Substitutions in a nanobody against a GrdX family protein

The target is a GrdX family protein from Phoenicibacter congonensis: MQTWGFAVSVEGGEMKKFKIITNNPRVRDTYQDEYEVVFLDVTIKEIMQTVRDLCAEGYELLTHPLSGSVKPGETPYKSVLVSQHKGQTTDINGYRLAESAMSACDKFAPMHKDWSPGVLDDFQLVDYTLISSGIESAIA

The starting nanobody, numbered sequentially along its chain: QVQLQESGGGLVQAGGSLRLSCAASGNISSFSLMGWYRQAPGKEREFVAAIYSNGSALYADSVKGRFTISRDNAKNTVYLQMNSLKPEDTAVYYCASPLNNYWGQGTQVTVSS

In silico complex, binder last:
Amino acid sequence: MQTWGFAVSVEGGEMKKFKIITNNPRVRDTYQDEYEVVFLDVTIKEIMQTVRDLCAEGYELLTHPLSGSVKPGETPYKSVLVSQHKGQTTDINGYRLAESAMSACDKFAPMHKDWSPGVLDDFQLVDYTLISSGIESAIA
Amino acid sequence: QVQLQESGGGLVQAGGSLRLSCAASGNISSFSLMGWYRQAPGKEREFVAAIYSNGSALYADSVKGRFTISRDNAKNTVYLQMNSLKPEDTAVYYCASPLNNYWGQGTQVTVSS
Repeated sequence: MQTWGFAVSVEGGEMKKFKIITNNPRVRDTYQDEYEVVFLDVTIKEIMQTVRDLCAEGYELLTHPLSGSVKPGETPYKSVLVSQHKGQTTDINGYRLAESAMSACDKFAPMHKDWSPGVLDDFQLVDYTLISSGIESAIA
Repeated sequence: QVQLQESGGGLVQAGGSLRLSCAASGNISSFSLMGWYRQAPGKEREFVAAIYSNGSALYADSVKGRFTISRDNAKNTVYLQMNSLKPEDTAVYYCASPLNNYWGQGTQVTVSS
């Protein structure tokens, strides 16, 4: 029931139907010349707070914030897609998903403090792979 | 189209303070997210701080506790109060509306030892 795929289809000829919100420098570096990337060097919980607040202002959340089986406490990186333009009303479903993701961050609060650079690279790659699949589906 | 103009940069000794201002112009009816980024010579641009129209703020770890972002909603102006400045804070500081891909021209901050 709660499994989101990247379902956004580009209709009407506009190729940029989304923005990327990310704390992942690999995602920023890969996509910043091709898409609009909002890079925020913050925690996953703060990325989810950003998404929640954008949904309240009318941006639509296009990807599930906790997609896959990776728990928030097991990685420092998260990327999501939101709509290119804000609409006139709150995306209530996106808002609730983002709040649920923030609560999940709290539940898994024993955060890792001393990840090696190689482990951080692996986490960046996992997040990149997830969002890359969503972007490919969205531009098909 | 929105224009962003930074001011308040300059030369300051380590441990000192500066306050940057960013005035937004143009015909944006709402600024959802405003931010500050910085770029030192030979380095990539990095995130410093962001603020929503409701006053919620975000900070990079390197500036938490030393910098404060704030907003004057009546003037569409965003401020960055920078305290306890370090030589590592030396950079050109850019104001941005990153959701709309608007960037100012930057203001130089130089922190001497």

Every structure and binding effect here is computed, not measured.

The first mutant combines Asn54 to Asp, Tyr59 to His and Leu99 to Pro. In CDR2, Asn54 grazes target Asp53, and Tyr59 grazes target Asp41 and Val42. In CDR3, Leu99 packs against target Lys19, Val38 and Leu54, its backbone hydrogen bonding to Lys19. Would this mutant be preferred over its parent, the starting design?

Prediction: No, the parent binds far better. No reliable pose emerges. Proline removes a backbone NH and aspartate risks repelling target Asp53, but neither effect is isolated.

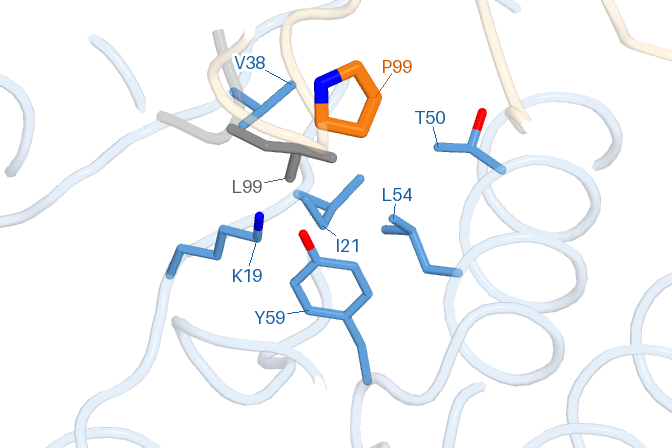
Leu99 to Pro near target Lys19, Val38 and Leu54, with the old side chain gray, the new one orange and target residues blue. The close-ups each come from a single predicted structure, whose polar contacts are dashed; only those that persist from model to model count as bonds in the text.

Does affinity rise or fall with Ser32 to Thr, Leu33 to Gly and Leu99 to Phe? In CDR1, Ser32 hydrogen bonds to target Glu57 and Leu33 brushes target Val38, which Leu99 also contacts.

Prediction: It falls. The complex is too uncertain to read. Glycine may loosen CDR1, or the rigid ring may fit poorly.

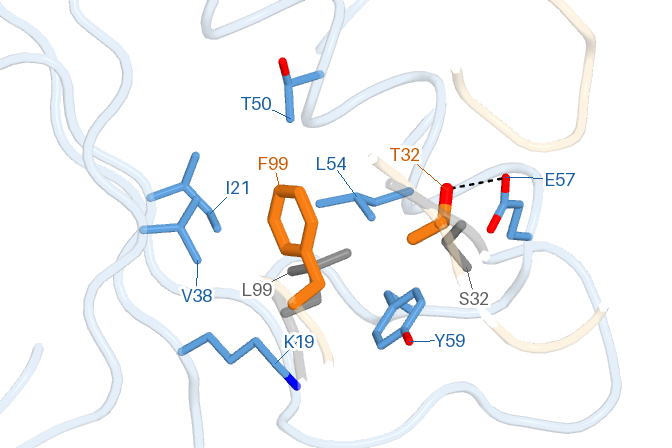
Leu99 to Phe and Ser32 to Thr, with target Lys19, Val38, Leu54 and Glu57.

With just Leu99 to Met, at the contact with target Lys19, Val38 and Leu54, does the binder become less sticky?

Prediction: No, it becomes much stickier, and this mutant is the new parent. Methionine keeps leucine's contacts and adds target Ile21 and Tyr59. Its longer, unbranched chain probably reaches further into this largely hydrophobic patch.

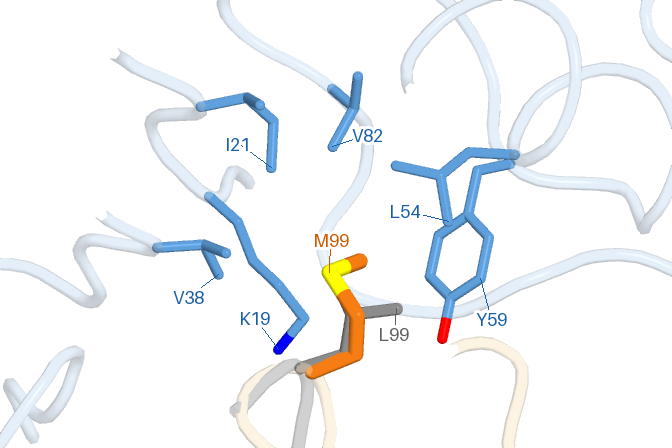
Leu99 to Met among target Lys19, Ile21, Val38, Leu54 and Tyr59.

Next door, Pro98 rests on Val38 in a target strand. How would Pro98 to Leu fare?

Prediction: Likely on par with the parent, which stays. Leucine covers the same valine, suggesting that either nonpolar side chain serves.

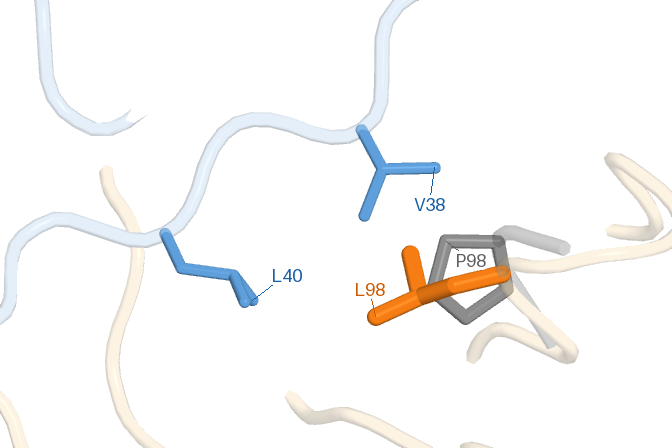
Pro98 to Leu beside target Val38 and Leu40.

Leu33 only skims target Val38 and Leu40. Where does Leu33 to Ala land relative to the parent?

Prediction: Far below it. Alanine makes no lasting contact and the binder shifts. Ser32 loses its hydrogen bond to target Glu57, while Tyr52 loses its hold on target Asp53 and the Thr50 backbone. Leucine may brace the neighboring loops.

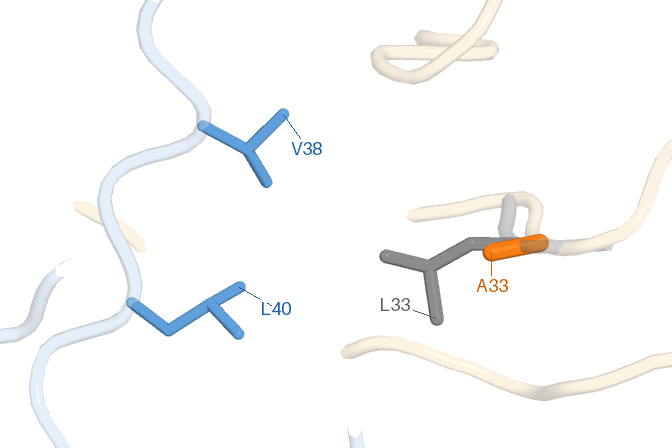
Leu33 to Ala beside target Val38 and Leu40.

In CDR2, Leu58 lies against target Val42 and Glu46. What would you anticipate from Leu58 to Thr?

Prediction: A decline in binding. Threonine still meets Val42 and hydrogen bonds to Glu46, and binder Ser56 gains a bond to target Gln49, but Tyr52 loses its bond to the target backbone. The new polar contacts apparently cannot replace a larger hydrophobic side chain.

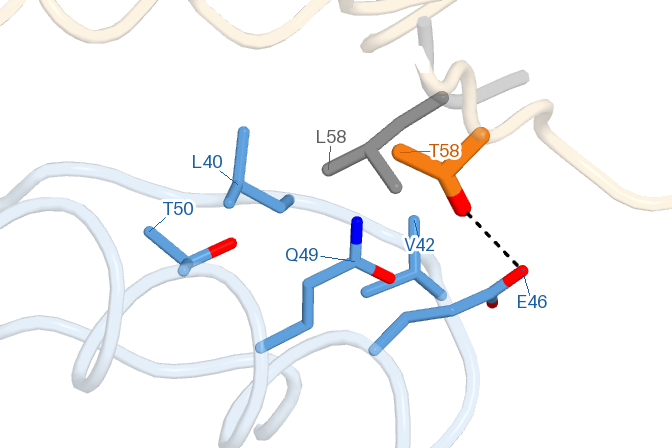
Leu58 to Thr near target Val42, Glu46 and Gln49.

Would Ser30 to Asp, Leu33 to Thr and Asn101 to Leu be preferred over the parent? Ser30 makes a backbone hydrogen bond to target Lys86, Leu33 skims target Val38 and Leu40, and Asn101 in CDR3 has no stable contact.

Prediction: No, the parent binds far better. The mutant finds no convincing placement. Shrinking Leu33 is a suspect, given the alanine result.

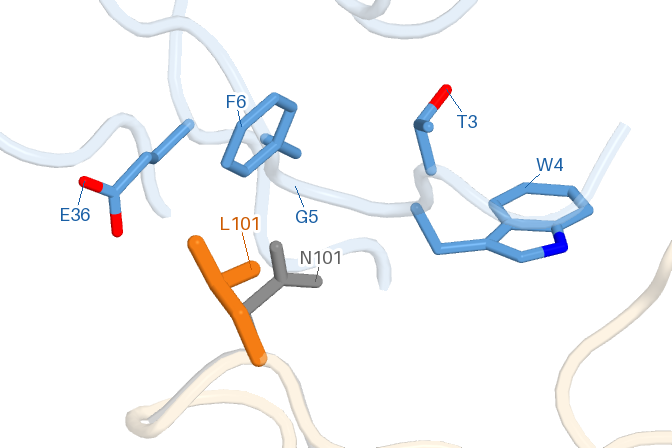
Asn101 to Leu overlaid on the parent's pose, near target Trp4, Phe6 and Glu36.

Ser32 bonds to target Glu57, Asn54 grazes target Asp53, and Met99 fills the patch by target Lys19. Is affinity gained or lost with Ser32 to Ile, Asn54 to Lys and Met99 to His?

Prediction: Much is lost. No dependable complex forms. Isoleucine lacks serine's hydroxyl and histidine brings polarity into a greasy patch, so either could contribute.

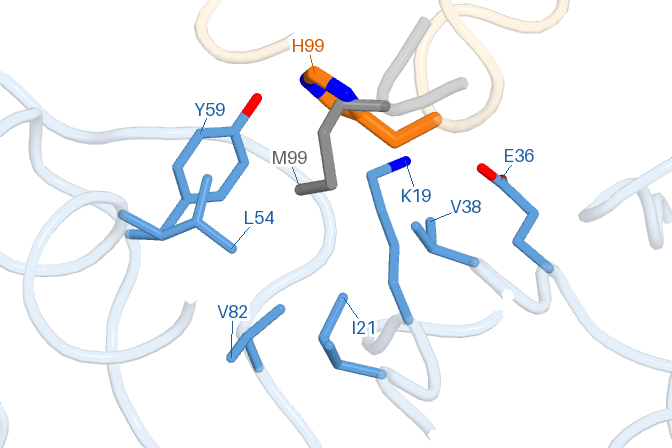
Met99 to His overlaid on the parent's pose, among target Lys19, Ile21, Val38 and Leu54.

Do Ser32 to Thr, Leu33 to Val and Tyr59 to Phe make the binder less sticky? Ser32 bonds to target Glu57, while Leu33 lightly meets target Val38 and Leu40, and Tyr59 target Asp41 and Val42.

Prediction: Yes, far less sticky. Thr32 packs against target Leu54 and Glu57 without the hydrogen bond. Val33 just reaches target Leu54, and Phe59 just reaches Val42. Binder Tyr52 loses the same contacts as with Ala33, hinting that position 33 is again involved.

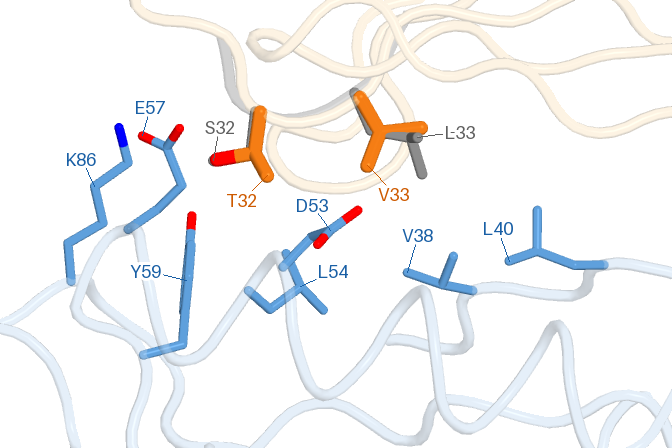
Ser32 to Thr and Leu33 to Val, with target Val38, Leu40, Leu54 and Glu57.

How would the binder fare with Ser30 to Asn, Leu33 to His and Tyr52 to Ile? Ser30 bonds to target Lys86 and Leu33 skims the target strand. In CDR2, Tyr52 lies on target Thr50 and Asp53, hydrogen bonding to the threonine's side chain and backbone.

Prediction: Likely far worse than the parent. Asn30 disengages, and Ile52 only brushes target Gln49 and Asp53. His33 packs against and bonds to target Thr50, which apparently does not offset the losses.

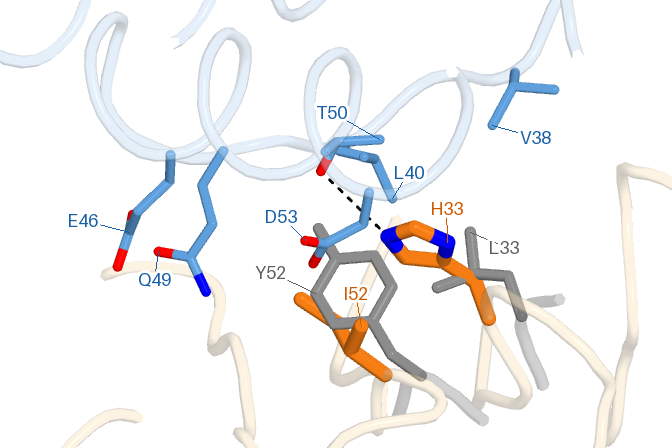
Tyr52 to Ile and Leu33 to His, with target Leu40, Gln49, Thr50 and Asp53.

Where does the combination of Ser53 to Arg, Leu58 to Ile and Pro98 to Leu land? Ser53 in CDR2 hydrogen bonds to target Glu57, Leu58 covers target Val42 and Glu46, and Pro98 covers target Val38.

Prediction: Above the parent, so all three carry forward. Ile58 and Leu98 keep their predecessors' contacts. Arg53 packs against Glu57 but nears the like charge of target Lys86, and framework Phe47 loses touch with target Phe39. These contacts do not explain the gain.

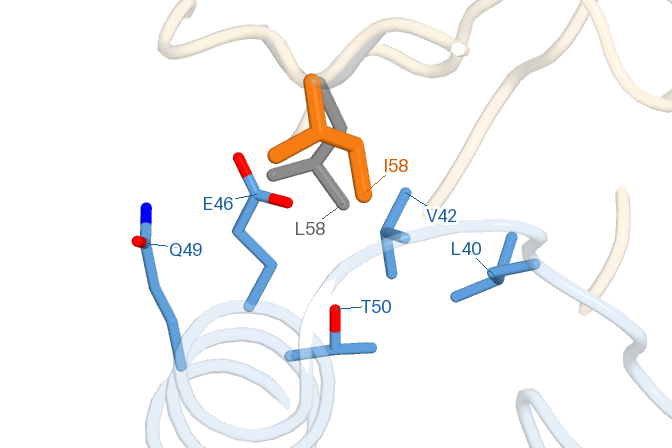
Leu58 to Ile near target Leu40, Val42 and Glu46.

What would you expect from Tyr52 to Lys, Ser56 to Arg and Leu98 to Arg? Tyr52 packs against target Gln49 and Thr50 and bonds to the latter, Ser56 grazes Gln49, and Leu98 covers target Val38.

Prediction: A steep decline in binding. The binder has no well-defined pose. Although the target helix is acidic, these long, charged side chains may crowd it, and arginine is a poor partner for valine.

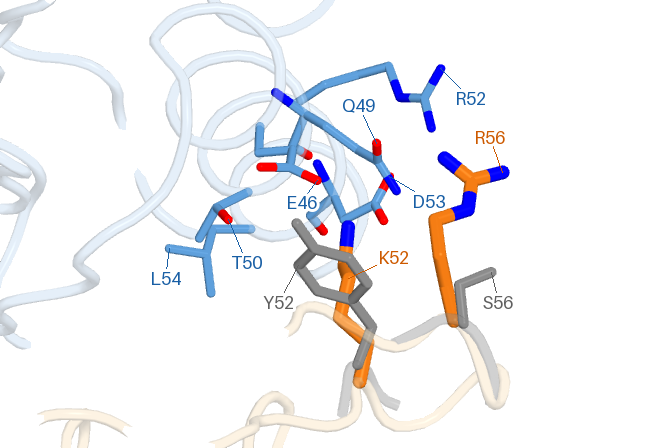
Tyr52 to Lys and Ser56 to Arg overlaid on the parent's pose, near target Glu46, Gln49, Thr50 and Asp53.

Would Tyr52 to Asn with Arg53 to Asn be preferred? Tyr52 holds target Gln49 and Thr50, while Arg53 lies on target Glu57 near Lys86.

Prediction: Yes, it binds better and becomes the parent. Asn52 packs against and hydrogen bonds to target Asp53, and Asn53 does likewise with Glu57. Binder Leu33 now meets target Thr50, and framework Lys64 forms a salt bridge with target Glu46. The short amides probably suit the helix's carboxylates while avoiding repulsion from Lys86, though their contributions cannot be separated.

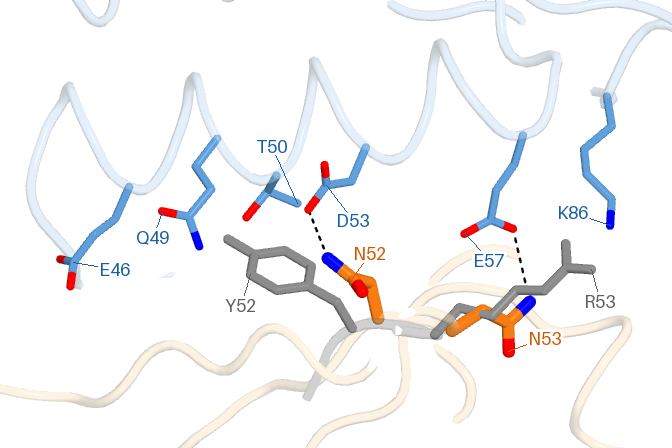
Tyr52 to Asn and Arg53 to Asn, facing target Thr50, Asp53, Glu57 and Lys86.

Leu33 now packs against target Leu40 and Thr50, and Ile58 against target Val42 and Glu46. Do Leu33 to Phe and Ile58 to Thr gain or lose affinity?

Prediction: They lose a great deal. Phe33 keeps both partners, but Thr58 gives up Val42. Threonine also scored poorly here on its own, though the ring may add strain.

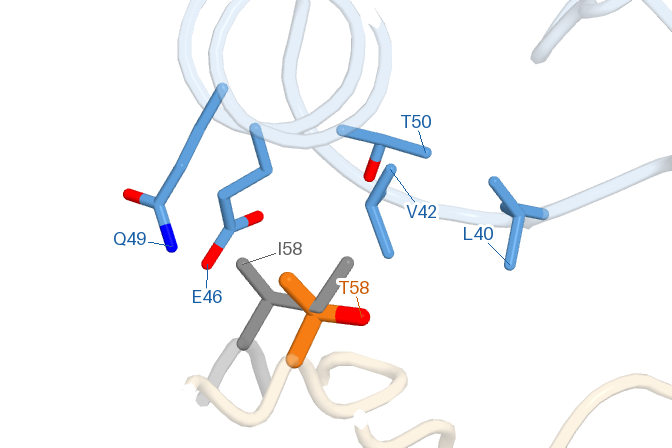
Ile58 to Thr near target Val42 and Glu46.

Met99 packs against target Lys19, Leu54 and Tyr59, with its backbone bonded to Lys19. Does Met99 to Ser make the binder less sticky?

Prediction: Yes, much less. No trustworthy pose remains. Serine could still offer the backbone bond, so the missing hydrophobic bulk is the likely cause.

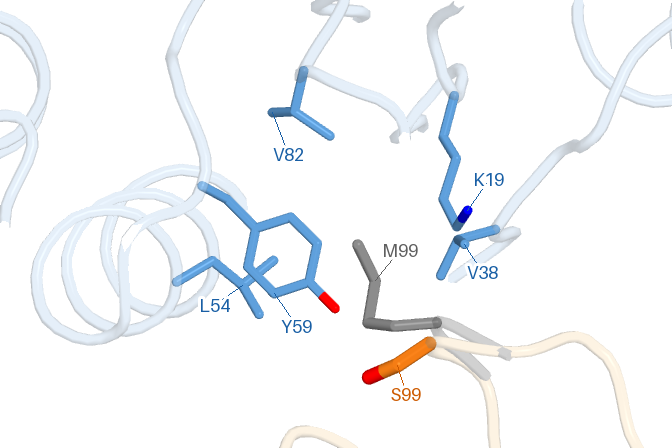
Met99 to Ser overlaid on the parent's pose, among target Lys19, Leu54 and Tyr59.

How would Ser30 to Gly with Ile58 to Leu fare? Ser30 bonds through its backbone to target Lys86, and Ile58 covers target Val42 and Glu46.

Prediction: Likely on par with the parent, which stays. Glycine keeps the backbone bond, which needs no side chain. Leu58 packs only against Glu46 and the salt bridge from binder Lys64 disappears, with little apparent cost.

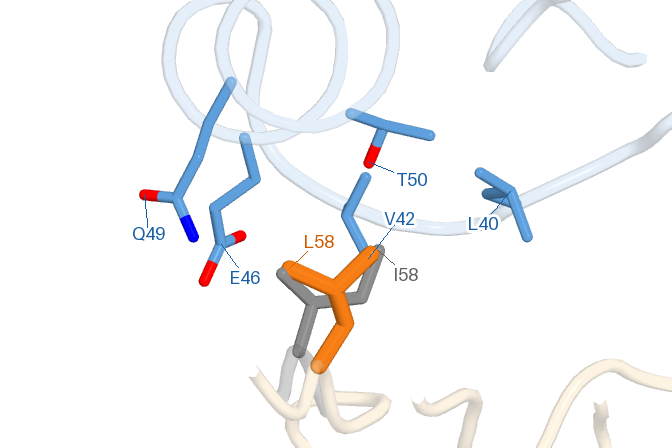
Ile58 to Leu near target Val42 and Glu46.

The best design carries Tyr52 to Asn, Ser53 to Asn, Leu58 to Ile, Pro98 to Leu and Leu99 to Met. It has a confidently modelled interface and is predicted to bind far better than the start: QVQLQESGGGLVQAGGSLRLSCAASGNISSFSLMGWYRQAPGKEREFVAAINNNGSAIYADSVKGRFTISRDNAKNTVYLQMNSLKPEDTAVYYCASLMNNYWGQGTQVTVSS

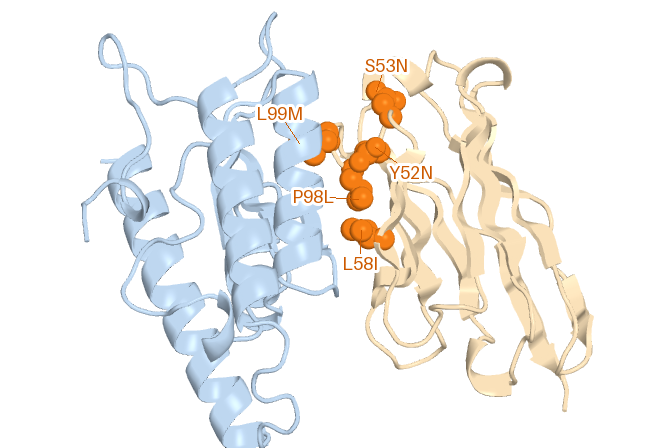
The final complex, with the target pale blue, the binder pale orange and substituted side chains as orange spheres.

The predictions favor a flexible hydrophobic anchor, methionine, at binder position 99, against target Lys19, Leu54 and Tyr59. They also favor leucine at 33, leucine or isoleucine at 58, and proline or leucine at 98. Along the acidic target helix they favor small hydrogen bond donors, with Asn52 facing Asp53, and Ser32 and Asn53 facing Glu57. The binder's framework contributes too: Tyr37 bonds to the target's Phe39 backbone, Phe47 covers target Leu40 through Val42, and Glu44 and Lys64 pair with target Arg28 and Glu46.

The clearest things to avoid are alanine at 33, threonine at 58 and serine at 99, each predicted to weaken binding alone. Other replacements for Leu33, rings at 99 and clusters of added positive charge also fare poorly, though only in combinations that leave the cause uncertain.